The surface that the binder covered on this DUF2185 domain-containing protein from Nitrospirota was built from strands, with loops and helices alongside. Hydrophobic side chains lay among charged ones, some acidic and some basic. Every structure here was computed, and every verdict on binding came from a prediction about the interface, with nothing measured.

The target's sequence was: MHTWQFKEDRNLAVFCLRSIVKAGAVSLYGSHDSEDGMWQFLDGTEPTEPNAMIISLGEVVDLDPTVVELAGLPPGWYTMRSSRNDEWVFRKTERAGA

The starting design, a minibinder of 89 residues, was: DEEEVKKAAQRLANHPPLKDLEEIKDLLELVYALVDSSNKEAKKLFEKVAELINKIIEEKFKDKKRVRLLLIGFRNLVKDYVEEKLKKQ

Computed backbone of the complex, before any changes:
Amino acid sequence: MHTWQFKEDRNLAVFCLRSIVKAGAVSLYGSHDSEDGMWQFLDGTEPTEPNAMIISLGEVVDLDPTVVELAGLPPGWYTMRSSRNDEWVFRKTERAGA
Amino acid sequence: DEEEVKKAAQRLANHPPLKDLEEIKDLLELVYALVDSSNKEAKKLFEKVAELINKIIEEKFKDKKRVRLLLIGFRNLVKDYVEEKLKKQ
């Protein structure tokens, strides 16, 4: 049983995908934006308008407790994994012109 | 749920490119009215929410994909909320 490790409250609104929230797709990508603080959780595909979804951070973790491991992801970083059973790999987001 | 929708609206209304728009205040008020409404009224109010989001996107952010996706993601949250509310009547 995982304790809540994020600095943010469970109620924090985050960007996600309807495929993850409603259709069982796996969170394979996460990011934490340095400019606006937004968290984003994706299934490895590019977001589209029909698939875009705002939900709470708590709901993302409830759907997949392994997402709690991203609590240490710094602003300006992203992470990826190949499947639910693979480890998260953290990388710094590269910025052009900054 | 109701609190999730309210919190998402507040965060969206404080998001940097959106917080300075007069339309975002109107959107927040519409969402609050929708959450407090009867099930009959919620569907009508959602149409107003969707129209305002589309107006904001077209007038201010048609070339700003990140902001557009946030607004659409919020619209999809509210749509799902209304659909769940109607199922429980």
């Amino acid at each position: 049983m995982h304790t809540w490790q994020f600095k943010e409250d469970r109620n924090l609104a985050v960007f996600c995908l309807r495929s993850i929230v409603k259709a069982g797709a796996v969170s394979l990508y996460g990011s934490h934006d340095s400019e606006d603080g937004m968290w984003q959780f994706l299934d490895g595909t590019e977001p589209t308008e029909p698939n875009a979804m705002i939900i709470s951070l708590g709901e993302v973790v409830d759907l997949d407790p392994t997402v709690v491991e991203l609590a240490g992801l710094p602003p300006g970083w992203y992470t990826m994994r190949s499947s639910r059973n693979d480890e998260w790999v953290f990388r710094k987001t590269e910025r052009a012109g900054a | 749920d109701e609190e999730e929708v309210k919190k998402a609206a507040q965060r969206l209304a404080n998001h940097p490119p959106l917080k300075d728009l007069e339309e975002i205040k109107d959107l927040l008020e519409l969402v609050y009215a929708l959450v407090d409404s009867s099930n009959k009224e919620a569907k009508k109010l959602f149409e107003k929410v969707a129209e305002l989001i589309n107006k904001i996107i077209e007038e201010k952010f048609k070339d700003k994909k990140r902001v557009r996706l946030l607004l659409i993601g919020f619209r999809n949250l509210v749509k799902d909320y209304v659909e769940e509310k109607l199922k429980k009547q």

The binder met the target mainly through its first helix, the loop after it and its fourth helix. Each trial made swaps in the binder and was compared with the parent sequence, the best design up to that point.

The first trial put aspartate in place of Glu4 and alanine in place of Arg68. Glu4, in the first helix, had rested on the target's Ile55 and Ser56, close to the like charge of Glu59. Arg68, in the fourth, had formed a salt bridge with the target's Glu49. Predicted affinity was higher, and this became the parent sequence. Neither new residue kept a steady contact, and the binder shifted on the surface. Relief of charge repulsion may have helped, but the two swaps could not be separated.

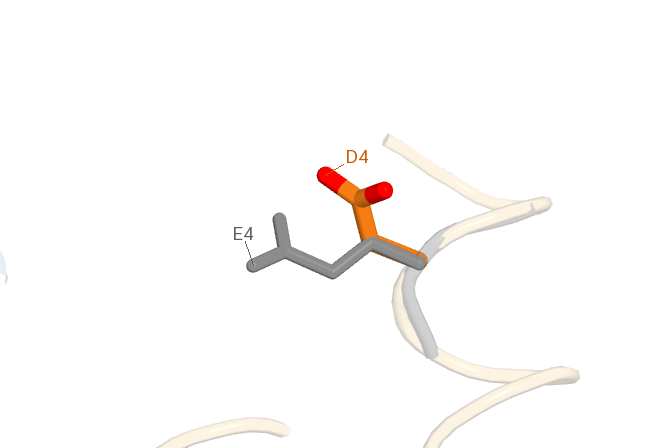
Aspartate in place of Glu4, with the old binder laid onto the new pose and no target residue near enough to draw; close-ups show old side chains gray, new ones orange and target residues blue. These views use one predicted model apiece and draw its polar contacts as dashes; the description keeps to bonds found in a majority of the models.

Next came glutamate in place of Asp80, a fourth-helix residue that had paired with the target's Arg18 and Lys22. Predicted affinity fell sharply. Glu80 kept Arg18 and leaned on Met53, but lost Lys22. With the charge unchanged, the extra carbon probably placed the acid less well.

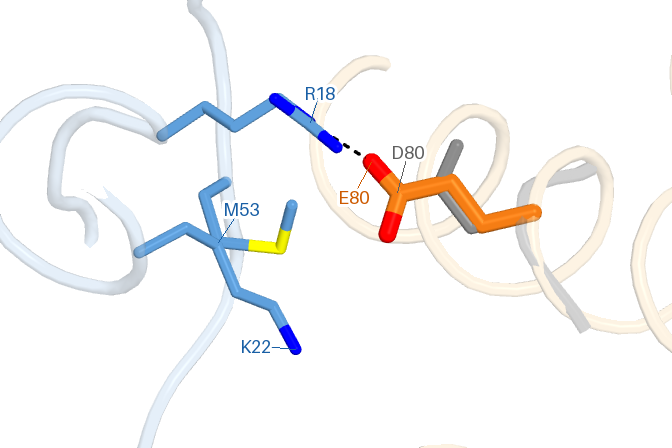
Glutamate in place of Asp80, with the target's Arg18, Lys22 and Met53.

Trial three placed leucine, methionine and isoleucine at Val67, Ile72 and Arg75, respectively. On the target, Val67 had grazed Asp36 and Met38, Ile72 had lain against Glu49 and Ala52, and Arg75 had paired with Glu49. The result was lower predicted affinity. Met72 held only Glu49, and the other two made no lasting contact. The missing salt bridge was one plausible cost.

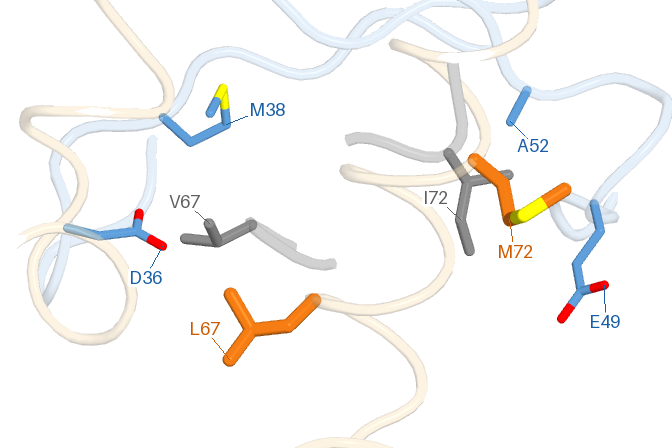
Methionine in place of Ile72 and leucine in place of Val67, with the target's Asp36, Met38, Glu49 and Ala52.

Trial four used methionine in place of both Leu70 and Phe74, and glutamine in place of Asp80. Leu70 had nestled among the target's Val14, Phe15, Met38 and Ile54, Phe74 had covered Ile54, and Asp80 had held the basic pair. Predicted affinity was far lower. Met70 retained only Met38, while Met74 and Gln80 merely brushed their partners. Hydrophobic packing and charge pairing were lost together, and either could have mattered.

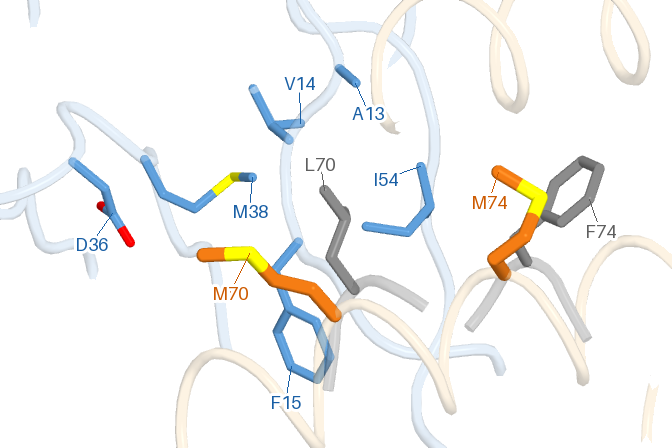
Methionine in place of Leu70 and Phe74, with target residues including Phe15, Met38 and Ile54.

In trial five, glutamate went in place of Asp4, asparagine in place of Arg11 and tryptophan in place of Leu69. Asp4 had lacked a steady partner. Arg11 had reached the target's Asn11, Ala13, Ser56 and Glu59, and Leu69 had touched its Phe15 and Pro47. Predicted affinity rose, giving a new parent sequence. Glu4 now paired with the target's Lys22, and the binder's Asn11 hydrogen-bonded to the backbone of the target's Asn11. Trp69 spread across Phe15, Pro47, Thr48, Glu49 and Ala52. Its broad ring seemed well suited to that patch, though its share of the gain was not isolated.

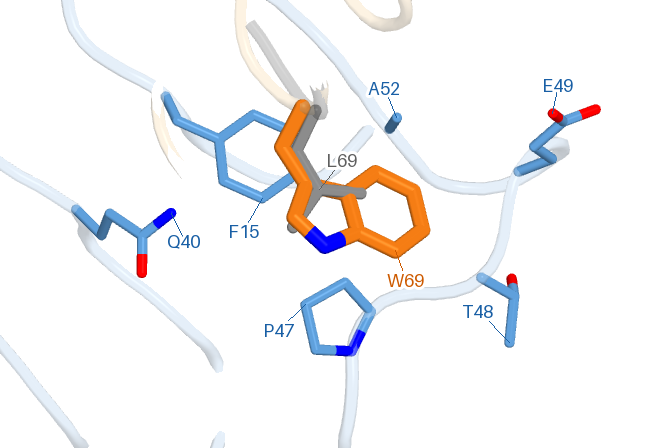
Tryptophan in place of Leu69, with target residues including Phe15, Pro47, Thr48, Glu49 and Ala52.

Trial six tried glutamate in place of Lys7, which had formed a salt bridge with the target's Glu59, and valine in place of Ile72, which had lain on Glu49 and Ala52. Predicted affinity was essentially unchanged, and the parent sequence stayed. Val72 kept both neighbours, while Glu7 had no steady partner, suggesting that this bridge was dispensable.

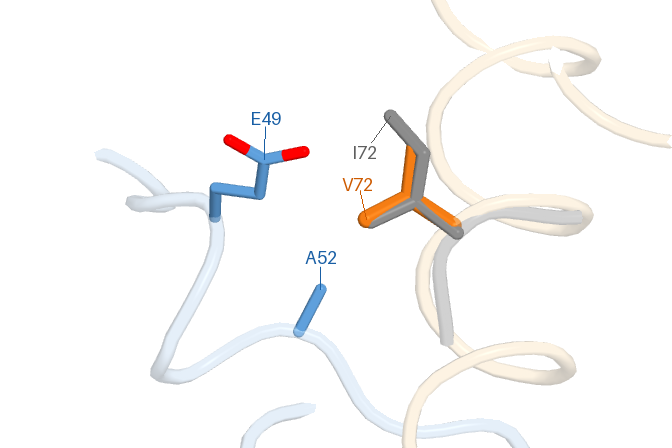
Valine in place of Ile72, with the target's Glu49 and Ala52.

Trial seven brought methionine in place of His15, tyrosine in place of Trp69 and tryptophan in place of Leu70. His15, in the loop, had touched the target's Leu12 and Met38 and hydrogen-bonded to the backbone of Ala13. Trp69 had covered the patch around Pro47, and Leu70 the strands. This combination lowered predicted affinity. Met15 lost the hydrogen bond, Tyr69 gained one to the backbone of Pro47 but gave up Ala52, and Trp70 held only Met38. Tryptophan may have been too bulky for leucine's niche.

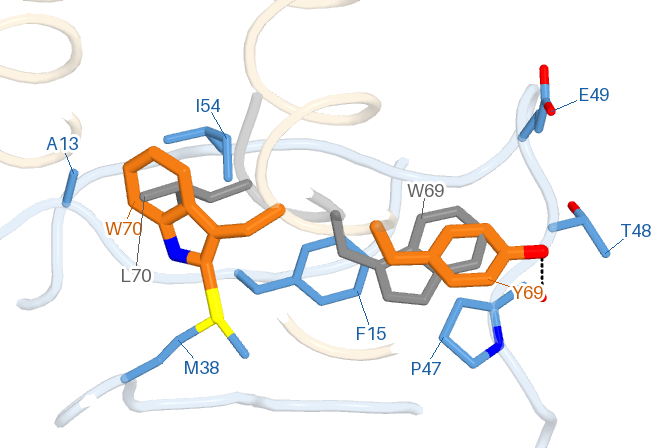
Tyrosine in place of Trp69 and tryptophan in place of Leu70, with target residues including Phe15, Met38 and Pro47.

Trial eight set phenylalanine in place of Leu70, aspartate in place of Phe74 and isoleucine in place of Leu77. All three old residues had pressed on the target's Ile54, with Leu77 also reaching Met53. Predicted affinity dropped steeply. No reliable arrangement of the complex emerged, so contacts could not explain the loss, although burying an acid against isoleucine would be expected to be costly.

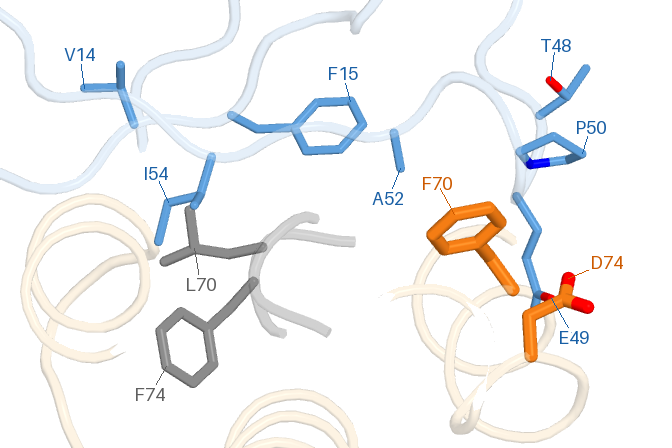
Phenylalanine in place of Leu70 and aspartate in place of Phe74, laid onto the parent's pose, with target residues including Phe15 and Ile54.

Trial nine combined glutamine in place of Glu4, the partner of the target's Lys22, with glutamate in place of Leu77, which had covered Met53 and Ile54. The variant had much lower predicted affinity. Gln4 only skimmed the target's Glu59, and Glu77 scarcely met the hydrophobic pair, which offered little to a charged side chain.

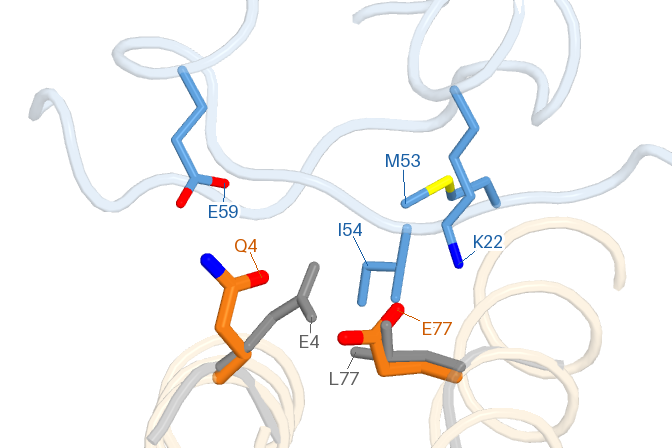
Glutamate in place of Leu77 and glutamine in place of Glu4, with the target's Lys22, Met53, Ile54 and Glu59.

Trial ten put glutamine in place of Glu4 alone, again altering the partner of the target's Lys22. Predicted affinity held about level, and the parent sequence was kept. Gln4 made no steady contact, so the salt bridge apparently added little. That pointed to Glu77 as the cause of the previous loss.

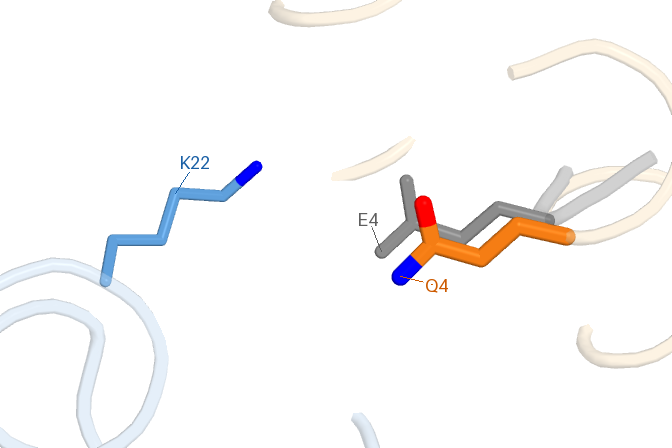
Glutamine in place of Glu4, with the target's Lys22.

Trial eleven had isoleucine in place of the binder's Leu12, glutamate in place of Pro17 and phenylalanine in place of Trp69. Leu12 had touched the target's Ile54, Pro17 had grazed Asp36 and Met38, and Trp69 had stretched from Phe15 to Ala52. Predicted affinity went down. Ile12 lost its contact, Glu17 sat near the target's similarly charged Glu35, and Phe69 no longer reached Glu49 or Ala52. Both repulsion and reduced coverage may have contributed.

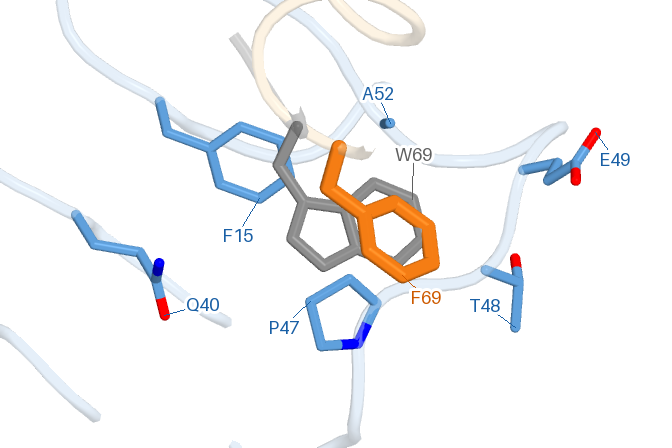
Phenylalanine in place of Trp69, with target residues including Phe15, Pro47, Glu49 and Ala52.

In trial twelve, glutamate stood in place of Lys64 and glutamine in place of Arg66. Lys64 had just brushed the target's Glu35, while Arg66 had lain along Met38 and Gln40 and formed salt bridges with Asp33 and Asp36. Lower predicted affinity followed. Glu64 had no steady partner, and Gln66 kept the packing but offered only a hydrogen bond to Asp33. This acidic corner seemed to prefer positive charge.

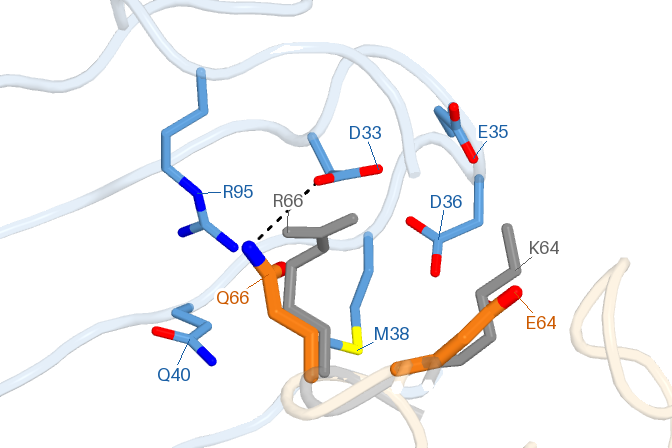
Glutamine in place of Arg66 and glutamate in place of Lys64, with target residues including Asp33, Glu35 and Asp36.

Trial thirteen introduced isoleucine in place of both Lys7, the partner of the target's Glu59, and Phe74, which had rested on Ile54. Predicted affinity was much lower. Ile7 lost the bridge, while Ile74 still touched Ile54, so the contacts did not explain so large a fall. Since the bridge had seemed dispensable earlier, losing the aromatic ring was the likelier cause.

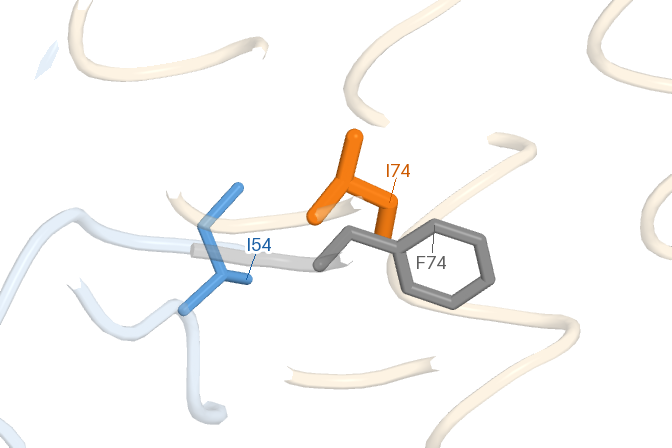
Isoleucine in place of Phe74, with the target's Ile54.

Trial fourteen put phenylalanine in place of Lys7, which had paired with the target's Glu59, and of Ala8, which had hardly reached Ile54. Predicted affinity declined. Yet Phe7 met the target's Asn11, and Phe8 lay against Ala13, Ile54, Ile55 and Ser56. The added bulk may have displaced other packing, since the binder's Leu77 let go of the target's Met53.

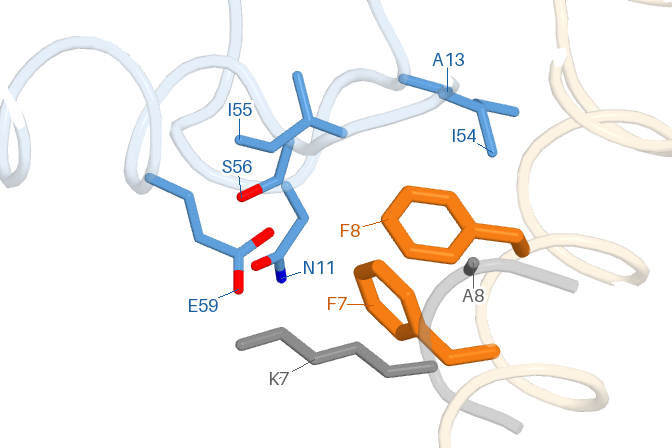
Phenylalanine in place of Ala8 and Lys7, with target residues including Asn11, Ile54 and Glu59.

Trial fifteen took glutamate in place of Arg66 and asparagine in place of Asp80. The arginine had paired with the target's Asp33 and Asp36, and the aspartate with Arg18. Predicted affinity came out lower. The binder shifted, with Glu66 against the target's Phe15 and Asn80 lacking a steady contact. Losing salt bridges at both ends of this stretch of helix probably loosened its placement.

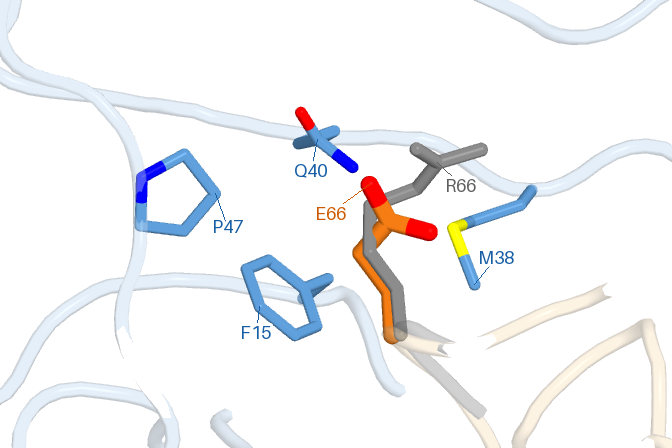
Glutamate in place of Arg66, with the old binder laid onto the new pose, beside the target's Phe15, Met38, Gln40 and Pro47.

Trial sixteen joined aspartate in place of Arg66, from the acidic corner, to isoleucine in place of Leu77, from the target's Met53 and Ile54. There was a large drop in predicted affinity. Ile77 kept both neighbours, whereas Asp66, despite a hydrogen bond to the target's Gln40, faced Asp33 and Asp36. Repulsion was a likely cause, though isoleucine's different shape could also have counted.

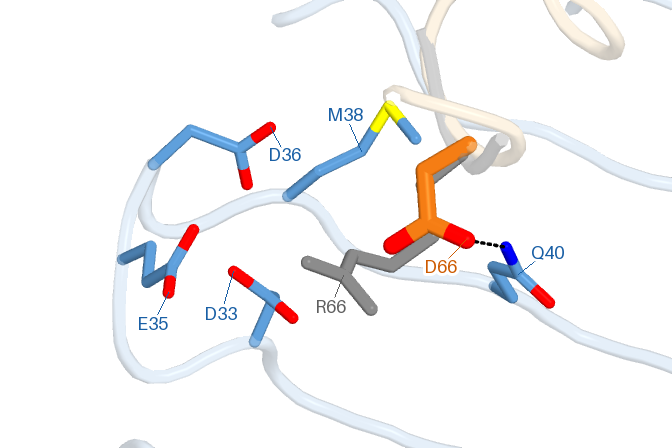
Aspartate in place of Arg66, with target residues including Asp33, Asp36 and Gln40.

Trial seventeen used methionine in place of Glu4 and Asp80, and proline in place of Val67. These had contacted the target's Lys22, Arg18 and Met38, respectively. Predicted affinity slipped below the parent's. Met4 settled on the target's Ile55 and Ser56, and Met80 on Lys22 and Met53, while Pro67 lost contact. The new packing apparently did not repay the missing Arg18 bridge, and proline may have strained the helix.

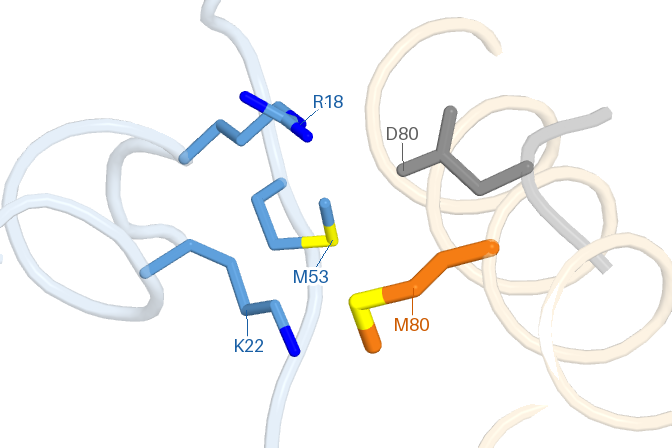
Methionine in place of Asp80, with the target's Arg18, Lys22 and Met53.

Trial eighteen made one swap, leucine in place of Pro17, the loop residue that had only grazed the target's Asp36 and Met38. Predicted affinity was higher, and the variant became the parent sequence. Leu17 settled against both residues, although the binder's His15 lost its hydrogen bond to the target's Ala13. The longer hydrophobic side chain probably filled a gap that proline had left.

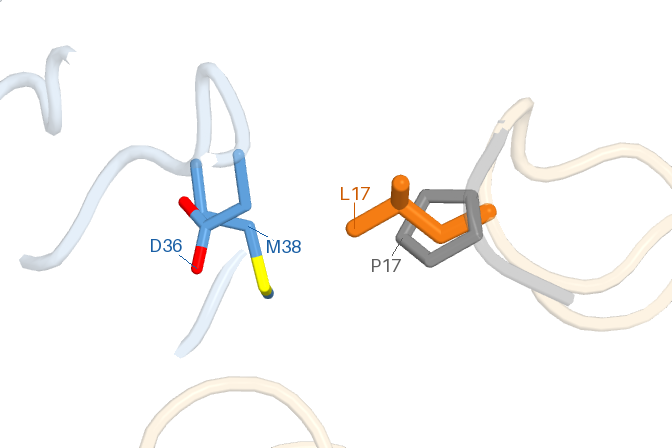
Leucine in place of Pro17, with the target's Asp36 and Met38.

Trial nineteen put tyrosine in place of Arg66, isoleucine in place of Leu70 and arginine in place of Gly73. Arg66 had held the acidic corner, Leu70 had filled its niche on the strands, and Gly73 had lightly touched the target's Ala52, Met53 and Ile54. Predicted affinity fell a long way. In a shifted pose, Tyr66 lay on the target's Phe15, Gln40 and Pro47, Ile70 kept only Phe15 and Ile54, and Arg73 rested on Glu49. Besides the lost salt bridges, a long side chain at glycine's position may have hindered the helix's close approach.

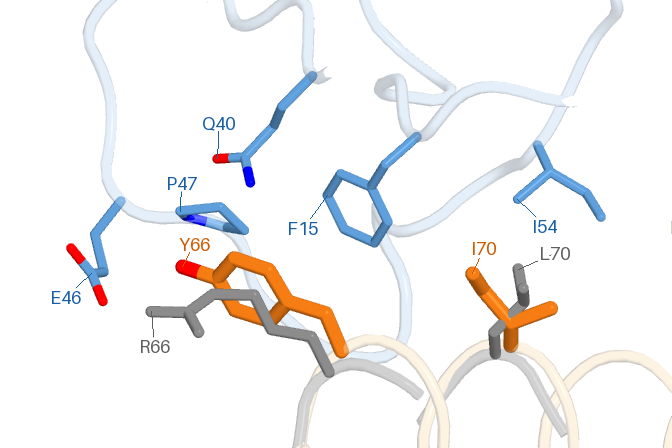
Tyrosine in place of Arg66 and isoleucine in place of Leu70, with the old binder laid onto the new pose, beside target residues including Phe15, Gln40 and Ile54.

The best design overall came from trial eighteen: DEEEVKKAAQNLANHPLLKDLEEIKDLLELVYALVDSSNKEAKKLFEKVAELINKIIEEKFKDKKRVAWLLIGFRNLVKDYVEEKLKKQ

It carried Asn11, Leu17, Ala68 and Trp69, with Glu4 restored. Its interface was modelled with confidence, and its predicted affinity was far higher than the starting design's.

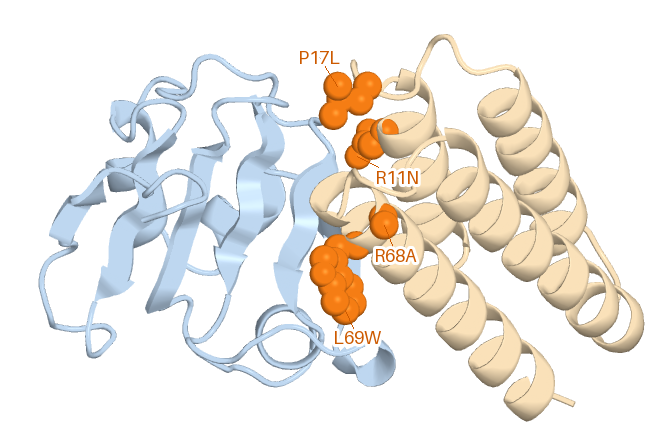
The final complex, with the target pale blue, the binder pale orange and side chains that differ from the start as orange spheres.

What the predictions favored against this target was a hydrophobic helix face flanked by matching charges. On the binder, Leu70, Phe74 and Leu77 covered the target's strands around Ile54, Trp69 spanned the patch from Phe15 to Ala52, and Leu17 added packing at Met38. Arg66 supplied a positive charge for the target's Asp33 and Asp36, and Asp80 a short acid for its Arg18. The salt bridges from binder positions 4 and 7 appeared optional.

The predictions disfavored a longer acid at binder position 80 and an acid at 77. With less certainty, because those swaps came in groups, they also argued against neutral or acidic residues at 66, neutral ones at 80, smaller rings at 69, reshaping 70 or 74, and added bulk at 8 or 73.